Designing a nanobody against a stress-response A/B barrel protein

The target is a stress-response A/B barrel domain-containing protein from Gammaproteobacteria, possibly just one domain of it. Its site consists mainly of strands rich in hydrophobic residues, bordered by loops and the C-terminal tail.

Target sequence: MFKRIVLLKSPDAAAVSTLLQELHAFPGQVPGLVAVEVIADSGERSLGFDQGFILTFTDESVLPGWREHPLHAGFRPRLRALCQMLIFDYPHPAPAHQKEDHYAYV

Starting nanobody (VHH) sequence: DVQLVESGGGLVQPGGSLRLSCAASGRTFSGYFMGWFRQAPGKEREFVVAISSDGNTMDAVSLEGRFTISRDNAKNTVYLQINSLRPEDTAVYYCASRLFRIGPGGRINLDPDYWGQGTLVTVSS

The predicted pose of the binder on its target:
């Protein structure tokens, strides 16, 4: 599994929240996209990046298809217009473990 | 005590390149996300780029890949390569440590525990 974490900062949290709901329809339509998790209230110490989402792909080889997929192409410019975006790709996923503390508590 | 020291700032022309360095100690480097922030005059400090202890990067999309972070774990040093410099890149650049943590329940913390004193980058013709 390959995970992409996207963190979002926007003055219009409601508009972002509405737009992120479209992501729930993407699994099953985007080849290799297994799951979407929408993040809200990601923490008070997030430097204003308090919304976001996590994409789970089967593997890294599906990213070119995702980049060019019509759903992504229609979604990404609208998200970019609303938000500052941070992207973190995690190319060594451990699908049997759902712990995210690998970077925490240090 | 302050354990992060930036260097390499200066005056550059638009379109140029610059490499910043951040010297860290083991207390502020080993096992941590390291990153760069910047603050332009009259603006709030903003995230630029970060790198995990195992070399995975967190990138700000608005910066269009012009900012490349790397780390040398043997030297406890982090680098920022800035390419295709623009006047809007003029800022004080800060090295930061321990900036990305995921707590219980998936809570995300981007606020660094350690900051350097900054190095000024000025882009002008």
């Amino acid at each position: 599994m390959f995970k992409r974490i996207v963190l979002l900062k926007s003055p219009d949290a409601a508009a972002v929240s509405t737009l992120l709901q479209e992501l729930h329809a993407f699994p099953g339509q985007v080849p290799g996209l297994v799951a979407v998790e929408v993040i809200a209230d990601s923490g008070e110490r997030s430097l204003g990046f308090d919304q976001g989402f996590i994409l789970t792909f089967t593997d890294e080889s599906v990213l070119p298809g995702w980049r060019e997929h019509p759903l992504h192409a229609g979604f990404r410019p609208r998200l970019r217009a609303l938000c500052q975006m941070l992207i973190f790709d995690y190319p060594h996923p451990a699908p049997a473990h759902q712990k995210e503390d690998h970077y925490a508590y240090v | 005590d302050v354990q992060l020291v930036e260097s390499g700032g200066g005056l550059v022309q638009p379109g140029g390149s610059l490499r910043l360095s951040c010297a860290a100690s083991g207390r502020t480097f080993s096992g941590y996300f390291m990153g760069w922030f910047r603050q332009a005059p009259g603006k709030e400090r903003e995230f630029v780029v970060a790198i995990s202890s195992d070399g995975n990067t967190m990138d700000a999309v608005s910066l269009e890949g012009r900012f490349t972070i790397s780390r040398d774990n043997a030297k406890n040093t982090v680098y920022l390569q800035i390419n295709s410099l623009r006047p809007e890149d003029t800022a004080v650049y800060y090295c930061a440590s321990r900036l990305f943590r995921i707590g219980p329940g998936g809570r995300i913390n981007l606020d660094p525990d350690y900051w350097g004193q900054g190095t000024l980058v000025t882009v002008s013709s």

All structures and binding outcomes here are computed predictions, not experimental measurements. Numbering is sequential along each chain and follows no antibody scheme. Target residues are always labelled as such, and all others belong to the binder.

At the start, Phe33, Phe47, Asn56 and Met58 cover the patch formed by target Leu86 and Phe88, while Asp59 and Val61 pair with that strand's backbone. In CDR3, Ile108 through Asp111 follow the target loop around Arg45. Each trial swaps residues in the parent, meaning the best design so far.

1. Q: Phe100 to Tyr and Ile108 to His are made together in CDR3. Phe100 rests on target Phe88, while Ile108 contacts target Leu7, Ile39 and Ser42. Is the variant predicted to outperform the parent at binding? A: No, it underperforms by a wide margin. No reliable pose emerges. Both swaps bring polar atoms to largely hydrophobic contacts, which may be costly, but their effects cannot be separated.

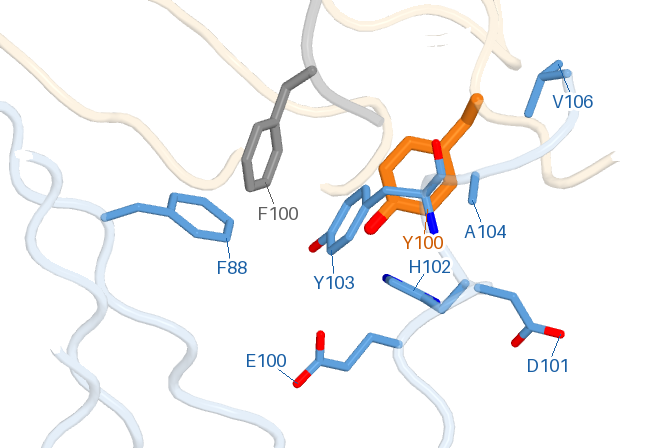
Phe100 to Tyr near target Phe88 and Tyr103, with the old side chain gray, the new one orange and target residues blue. Dashes in these pictures mark polar contacts in a single prediction; the text follows the consensus of the predictions, so the two can differ.

2. Q: Gly103 to Ser and Pro104 to Arg change two CDR3 residues that have no steady contact with the target. Is the pair favourable or unfavourable for predicted binding? A: Strongly favourable, and this variant becomes the parent. Neither new residue holds a steady contact, but Asn56 now meets target Tyr90 and Ile108 meets target Ser46. Replacing flexible glycine and constrained proline may let the loop settle differently, though neither swap can take the credit alone.

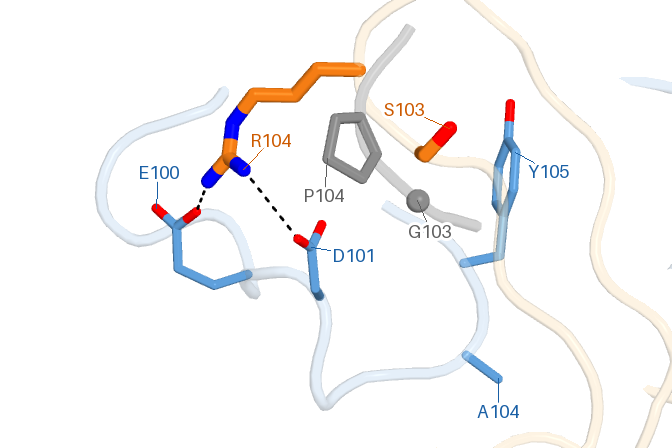
Gly103 to Ser and Pro104 to Arg, with target Glu100, Asp101, Ala104 and Tyr105.

3. Q: Thr57 to Ser trims a CDR2 residue that only grazes target Ile87, Phe88 and Asp89. Should the variant bind worse than the parent? A: Yes, it is predicted to bind far worse. The binder cannot be placed with confidence. Threonine's branched side chain favours an extended backbone, so it may support the neighbouring stretch that pairs with the target strand.

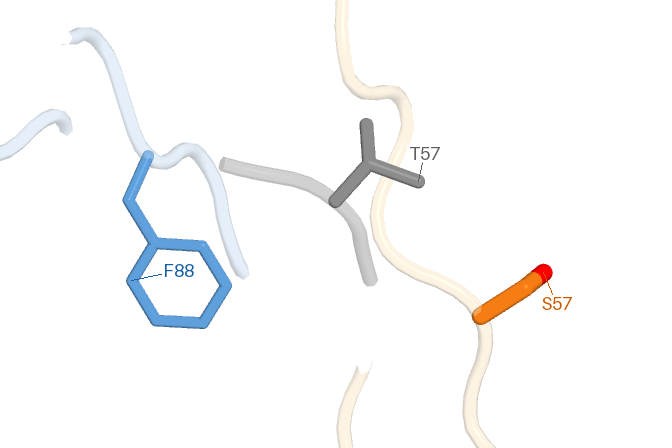
Thr57 to Ser beside target Phe88.

4. Q: Asp111 to Glu lengthens a CDR3 residue that forms a salt bridge and a backbone hydrogen bond with target Arg45 and also touches target Leu47. Does it outperform the parent in predicted binding? A: No, they perform alike, and Asp111 stays. Glutamate makes the same contacts, which suggests there is room for an extra methylene when the negative charge is kept.

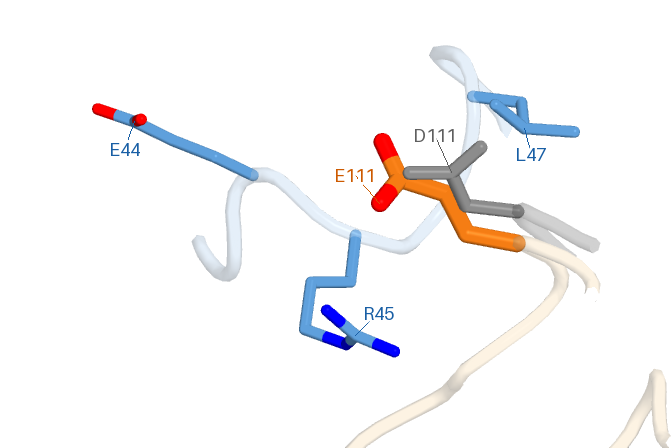
Asp111 to Glu with target Glu44, Arg45 and Leu47.

5. Q: Gly106 to Asp adds a charged side chain where CDR3 brushes target Ile39. Is the swap favourable or unfavourable for modelled binding? A: Very unfavourable. There is no dependable pose to inspect. The loop may need backbone angles that glycine adopts easily, or a carboxylate may sit poorly near the hydrophobic target Ile39.

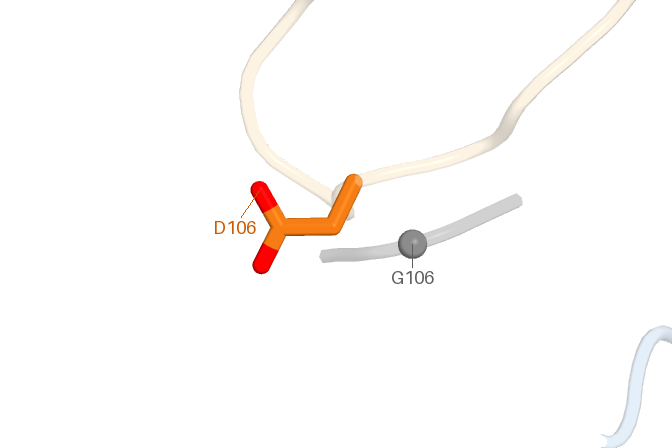
Gly106 to Asp, with no target residue near enough to be drawn.

6. Q: Asp54 to Leu and Met58 to Gln both alter CDR2. Asp54 has no regular partner on the target, while Met58 lies against target Leu86 and Phe88. Should binding be worse than the parent's? A: Yes, the prediction is far worse. The pose becomes uncertain. A polar amide is plausibly a poor replacement for methionine on this greasy patch, although the swap at 54 could also be responsible.

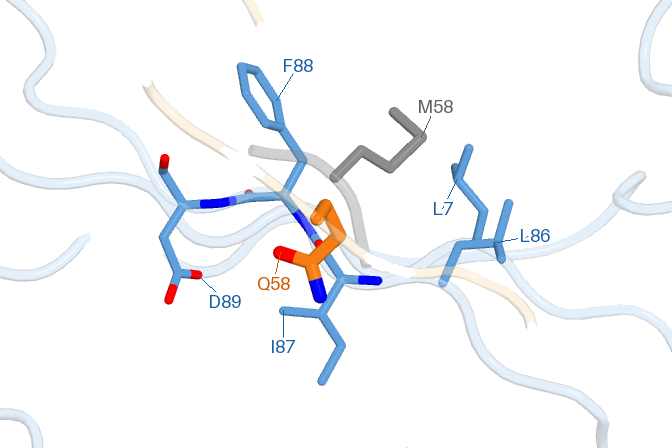
Met58 to Gln with target Leu7, Leu86 and Phe88.

7. Q: Arg101 to Leu removes a CDR3 positive charge that sits close to another, target Arg45. Is the variant expected to bind better than the parent? A: No, it underperforms badly. No convincing complex forms, so contacts cannot explain the loss. Any relief of charge repulsion is apparently outweighed by something else.

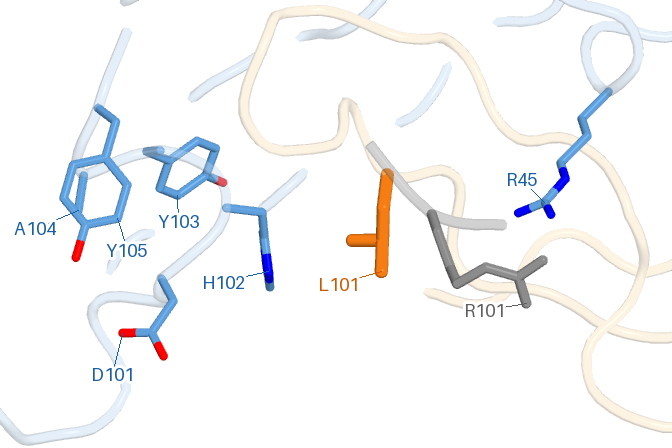
Arg101 to Leu with target Arg45 and target residues Asp101 through Tyr105.

8. Q: Arg104 to Asn shortens and neutralises a CDR3 residue with no lasting target contact. Is that favourable or unfavourable for predicted binding? A: Strongly unfavourable. Asparagine finds no steady partner either, while Ser52 loses contact with target Phe88 and Asn56 with target Tyr90. Arg104 seems to influence how the binder sits, with effects reaching CDR2.

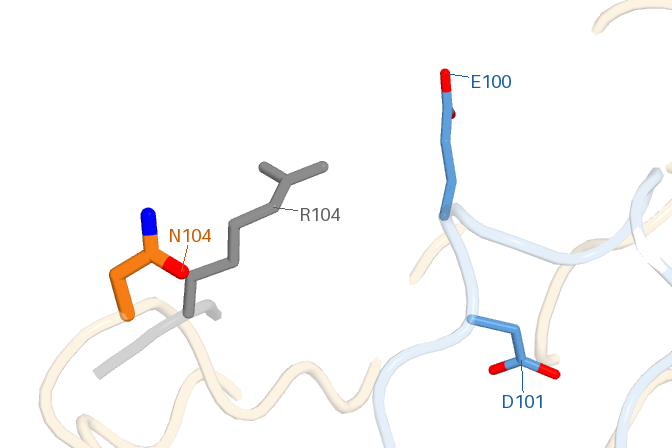
Arg104 to Asn with target Glu100 and Asp101.

9. Q: Arg101 to Val puts a small branched side chain in place of the arginine near target Arg45. Should this variant bind worse than the parent? A: Yes, it is predicted to be worse. The pose shifts, and Val101 settles on target Ile5, Leu7 and Phe88. Gly31 gains a hydrogen bond to target Tyr90, and Phe33 and Phe47 replace Phe37 on target Leu47. However, Phe47 leaves target Leu86 and Asn56 leaves target Phe88. The new hydrophobic contacts probably fail to repay those given up.

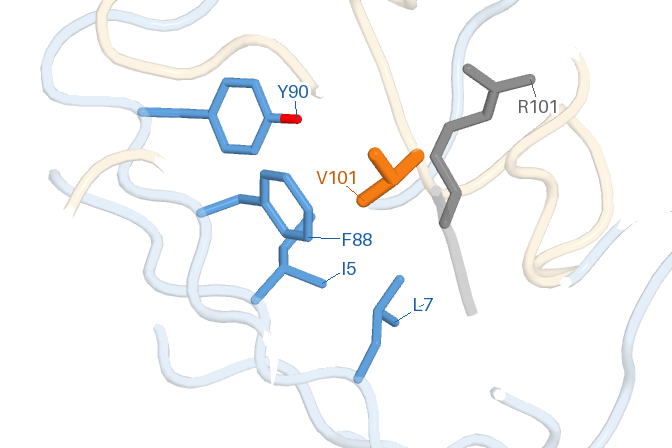
Arg101 to Val with target Ile5, Leu7, Phe88 and Tyr90.

10. Q: Arg98 to Ser shrinks a residue at the base of CDR3 that lightly touches target His102. Does the variant outperform the parent in computed binding? A: No, it falls far short. Its placement on the target is unreliable. With so little direct contact at stake, a small polar side chain may simply give the loop too little support.

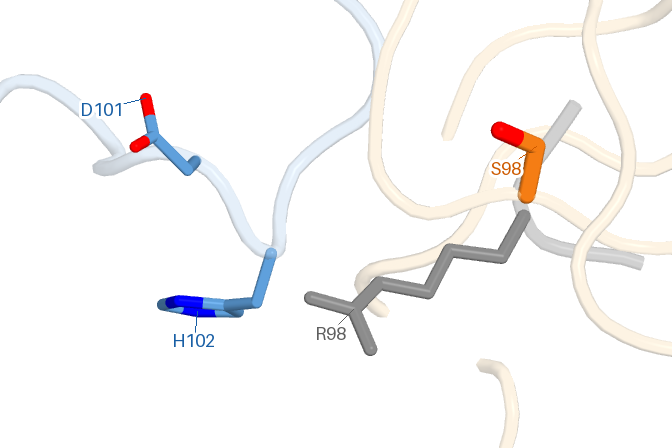
Arg98 to Ser with target Asp101 and His102.

11. Q: Asp111 to Ser removes the carboxylate from the residue that pairs with target Arg45 and leans on target Leu47. Is this favourable or unfavourable for predicted binding? A: Very unfavourable. Serine still touches target Arg45 and keeps the backbone hydrogen bond, but loses the salt bridge and the contact with target Leu47. Since glutamate is tolerated, negative charge probably matters here, perhaps along with reach.

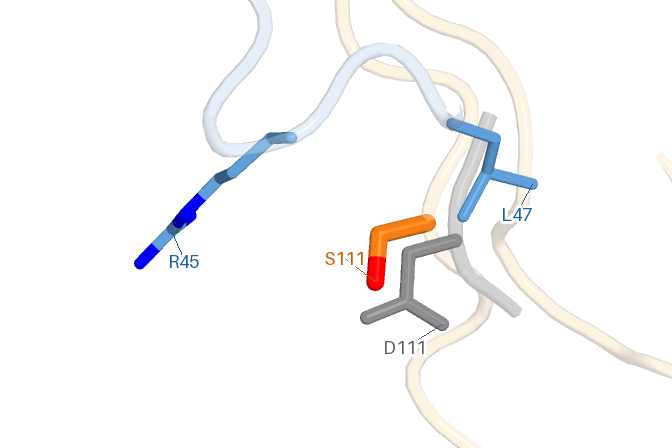
Asp111 to Ser with target Arg45 and Leu47.

12. Q: Asp54 to Glu comes with Arg98 to Leu. Asp54 has no steady target contact, and Arg98 just reaches target His102. Should the pair bind worse than the parent? A: Yes, far worse in the prediction. No trustworthy pose is available, and the old contacts do not reveal which swap is responsible or why.

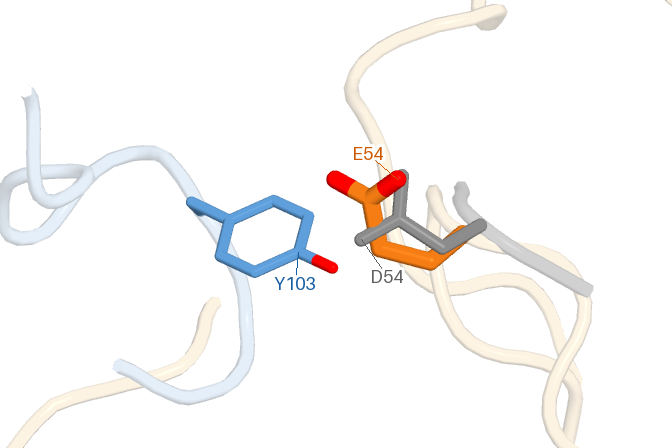
Asp54 to Glu with target Tyr103.

13. Q: Asp59 to Glu is combined with Phe100 to Tyr. Asp59 pairs backbone to backbone with target Ile87, and Phe100 sits on target Leu7 and Phe88. Is the variant predicted to outperform the parent? A: No, it underperforms greatly. The binder finds no settled pose. Tyr100 appears in a second poor variant, which casts suspicion on a hydroxyl at this hydrophobic spot, but neither trial isolates it.

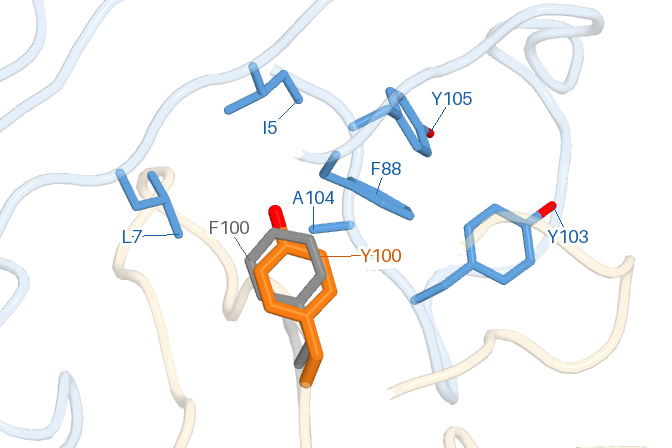
Phe100 to Tyr with target Ile5, Leu7, Phe88 and Tyr103.

14. Q: Phe33 to Tyr in CDR1 accompanies Asp113 to Thr in CDR3. Phe33 contacts target Phe88, and Asp113 forms a salt bridge with target Arg45. Is the pair favourable or unfavourable for modelled binding? A: Strongly unfavourable. The complex is too uncertain to read. Losing the charge pair, adding a hydroxyl to an aromatic contact, or both could account for it.

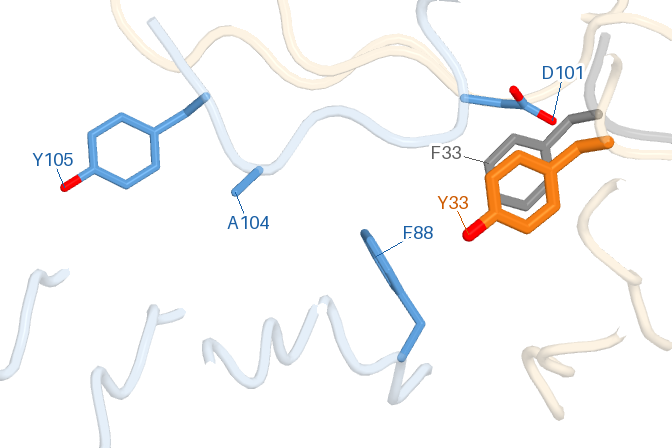
Phe33 to Tyr with target Phe88, Asp101, Ala104 and Tyr105.

15. Q: Arg98 to Ile places a branched hydrophobic residue where arginine skims target His102. Should the variant bind worse than the parent? A: No, it is predicted to bind better, and it becomes the parent. Ile98 has no steady target contact, but Ile102 gains packing against target Ile39 and a backbone hydrogen bond with target Tyr103. Arg101 is no longer near target Arg45, and Phe100 leaves target Phe88. Isoleucine may brace CDR3 in a more suitable shape. Its branching next to the backbone could matter, since serine fares badly, as does leucine when paired with another swap.

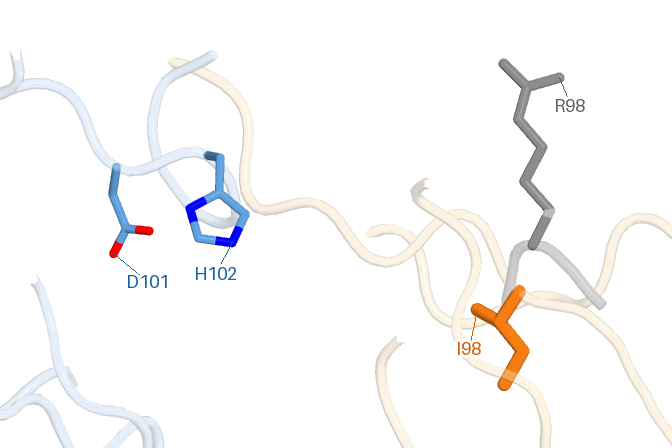
Arg98 to Ile with target Asp101 and His102.

16. Q: Met58 to Leu is made with Ser103 to Ile. Met58 covers target Leu86 and Phe88, while Ser103 faintly touches target Tyr105. Does the variant outperform the parent in predicted binding? A: No, it underperforms. Leu58 keeps both contacts, Ile103 has no steady one, and Phe100 returns to target Phe88. Meanwhile Asn56 loses target Tyr90, and target Arg45 loses its packing with Asn109 and one hydrogen bond with Asp111. These indirect losses may explain the decline, but cannot be assigned to either swap.

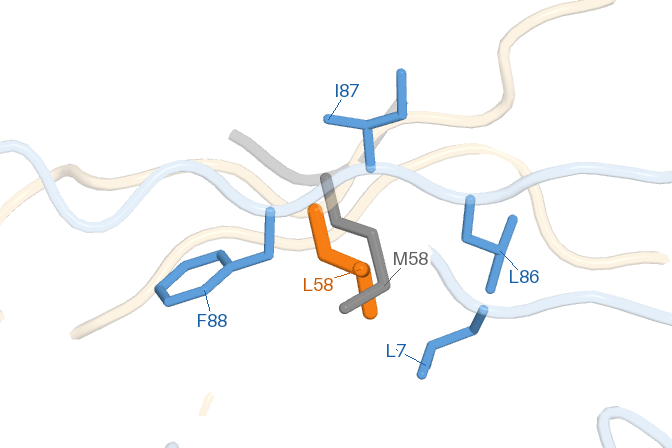
Met58 to Leu with target Leu7, Leu86, Ile87 and Phe88.

17. Q: Arg101 to Met and Arg104 to Phe remove two CDR3 charges. In this parent, Arg101 touches target Val106, while Arg104 forms a salt bridge with target Glu100 and lies against target Tyr105. Is the pair favourable or unfavourable for predicted binding? A: Very unfavourable. No clear pose results. Phenylalanine cannot supply the salt bridge, a plausible cost, but single swaps at either position also fare poorly, so both may contribute.

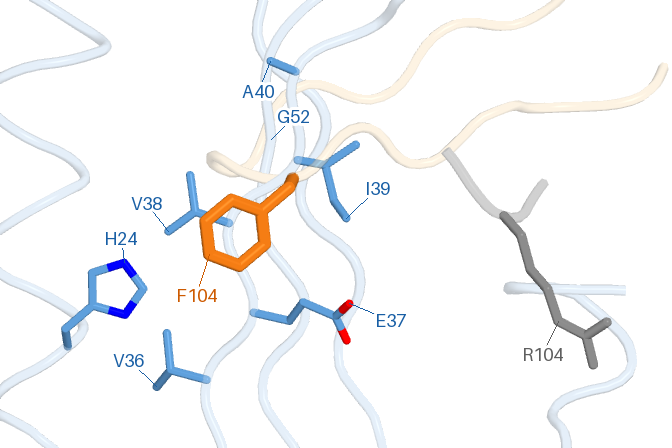
Arg104 to Phe with target His24, Glu37, Val38 and Ile39.

The best design overall comes from trial 15 and carries Arg98 to Ile, Gly103 to Ser and Pro104 to Arg. It is predicted to bind far better than the start, with a confidently modelled interface.

Final sequence: DVQLVESGGGLVQPGGSLRLSCAASGRTFSGYFMGWFRQAPGKEREFVVAISSDGNTMDAVSLEGRFTISRDNAKNTVYLQINSLRPEDTAVYYCASILFRISRGGRINLDPDYWGQGTLVTVSS

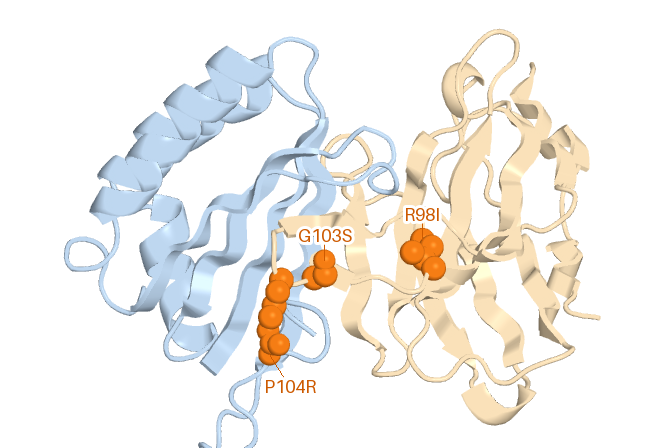
The whole final complex, with the target pale blue, the binder pale orange and the side chains that differ from the start as orange spheres.

On this target's strands, the predictions favour a hydrophobic cover. Phe33, Phe47 and Met58 take the patch at target Leu86 and Phe88, while Phe100, Ile102, Ile108 and Leu110 share the surface around target Ile5, Leu7 and Ile39. Backbone pairing fastens the edges, through Asp59 and Val61 on the strand, Leu110 and Asp111 at target Arg45, and Ile102 on the target's tail.

They also favour matched charges: acidic residues at 111 (Asp or Glu) and probably 113 for target Arg45, and arginine at 104, facing target Glu100. Residues with little direct contact matter too, with Thr57, Ile98, Arg101 and Gly106 preferred among those tried. The predictions argue against removing these charges, making 101 hydrophobic, putting serine at 57 or 98, or putting aspartate at 106. Adding polar groups at 33, 58, 100 or 108 also looks risky, though that evidence comes only from paired swaps.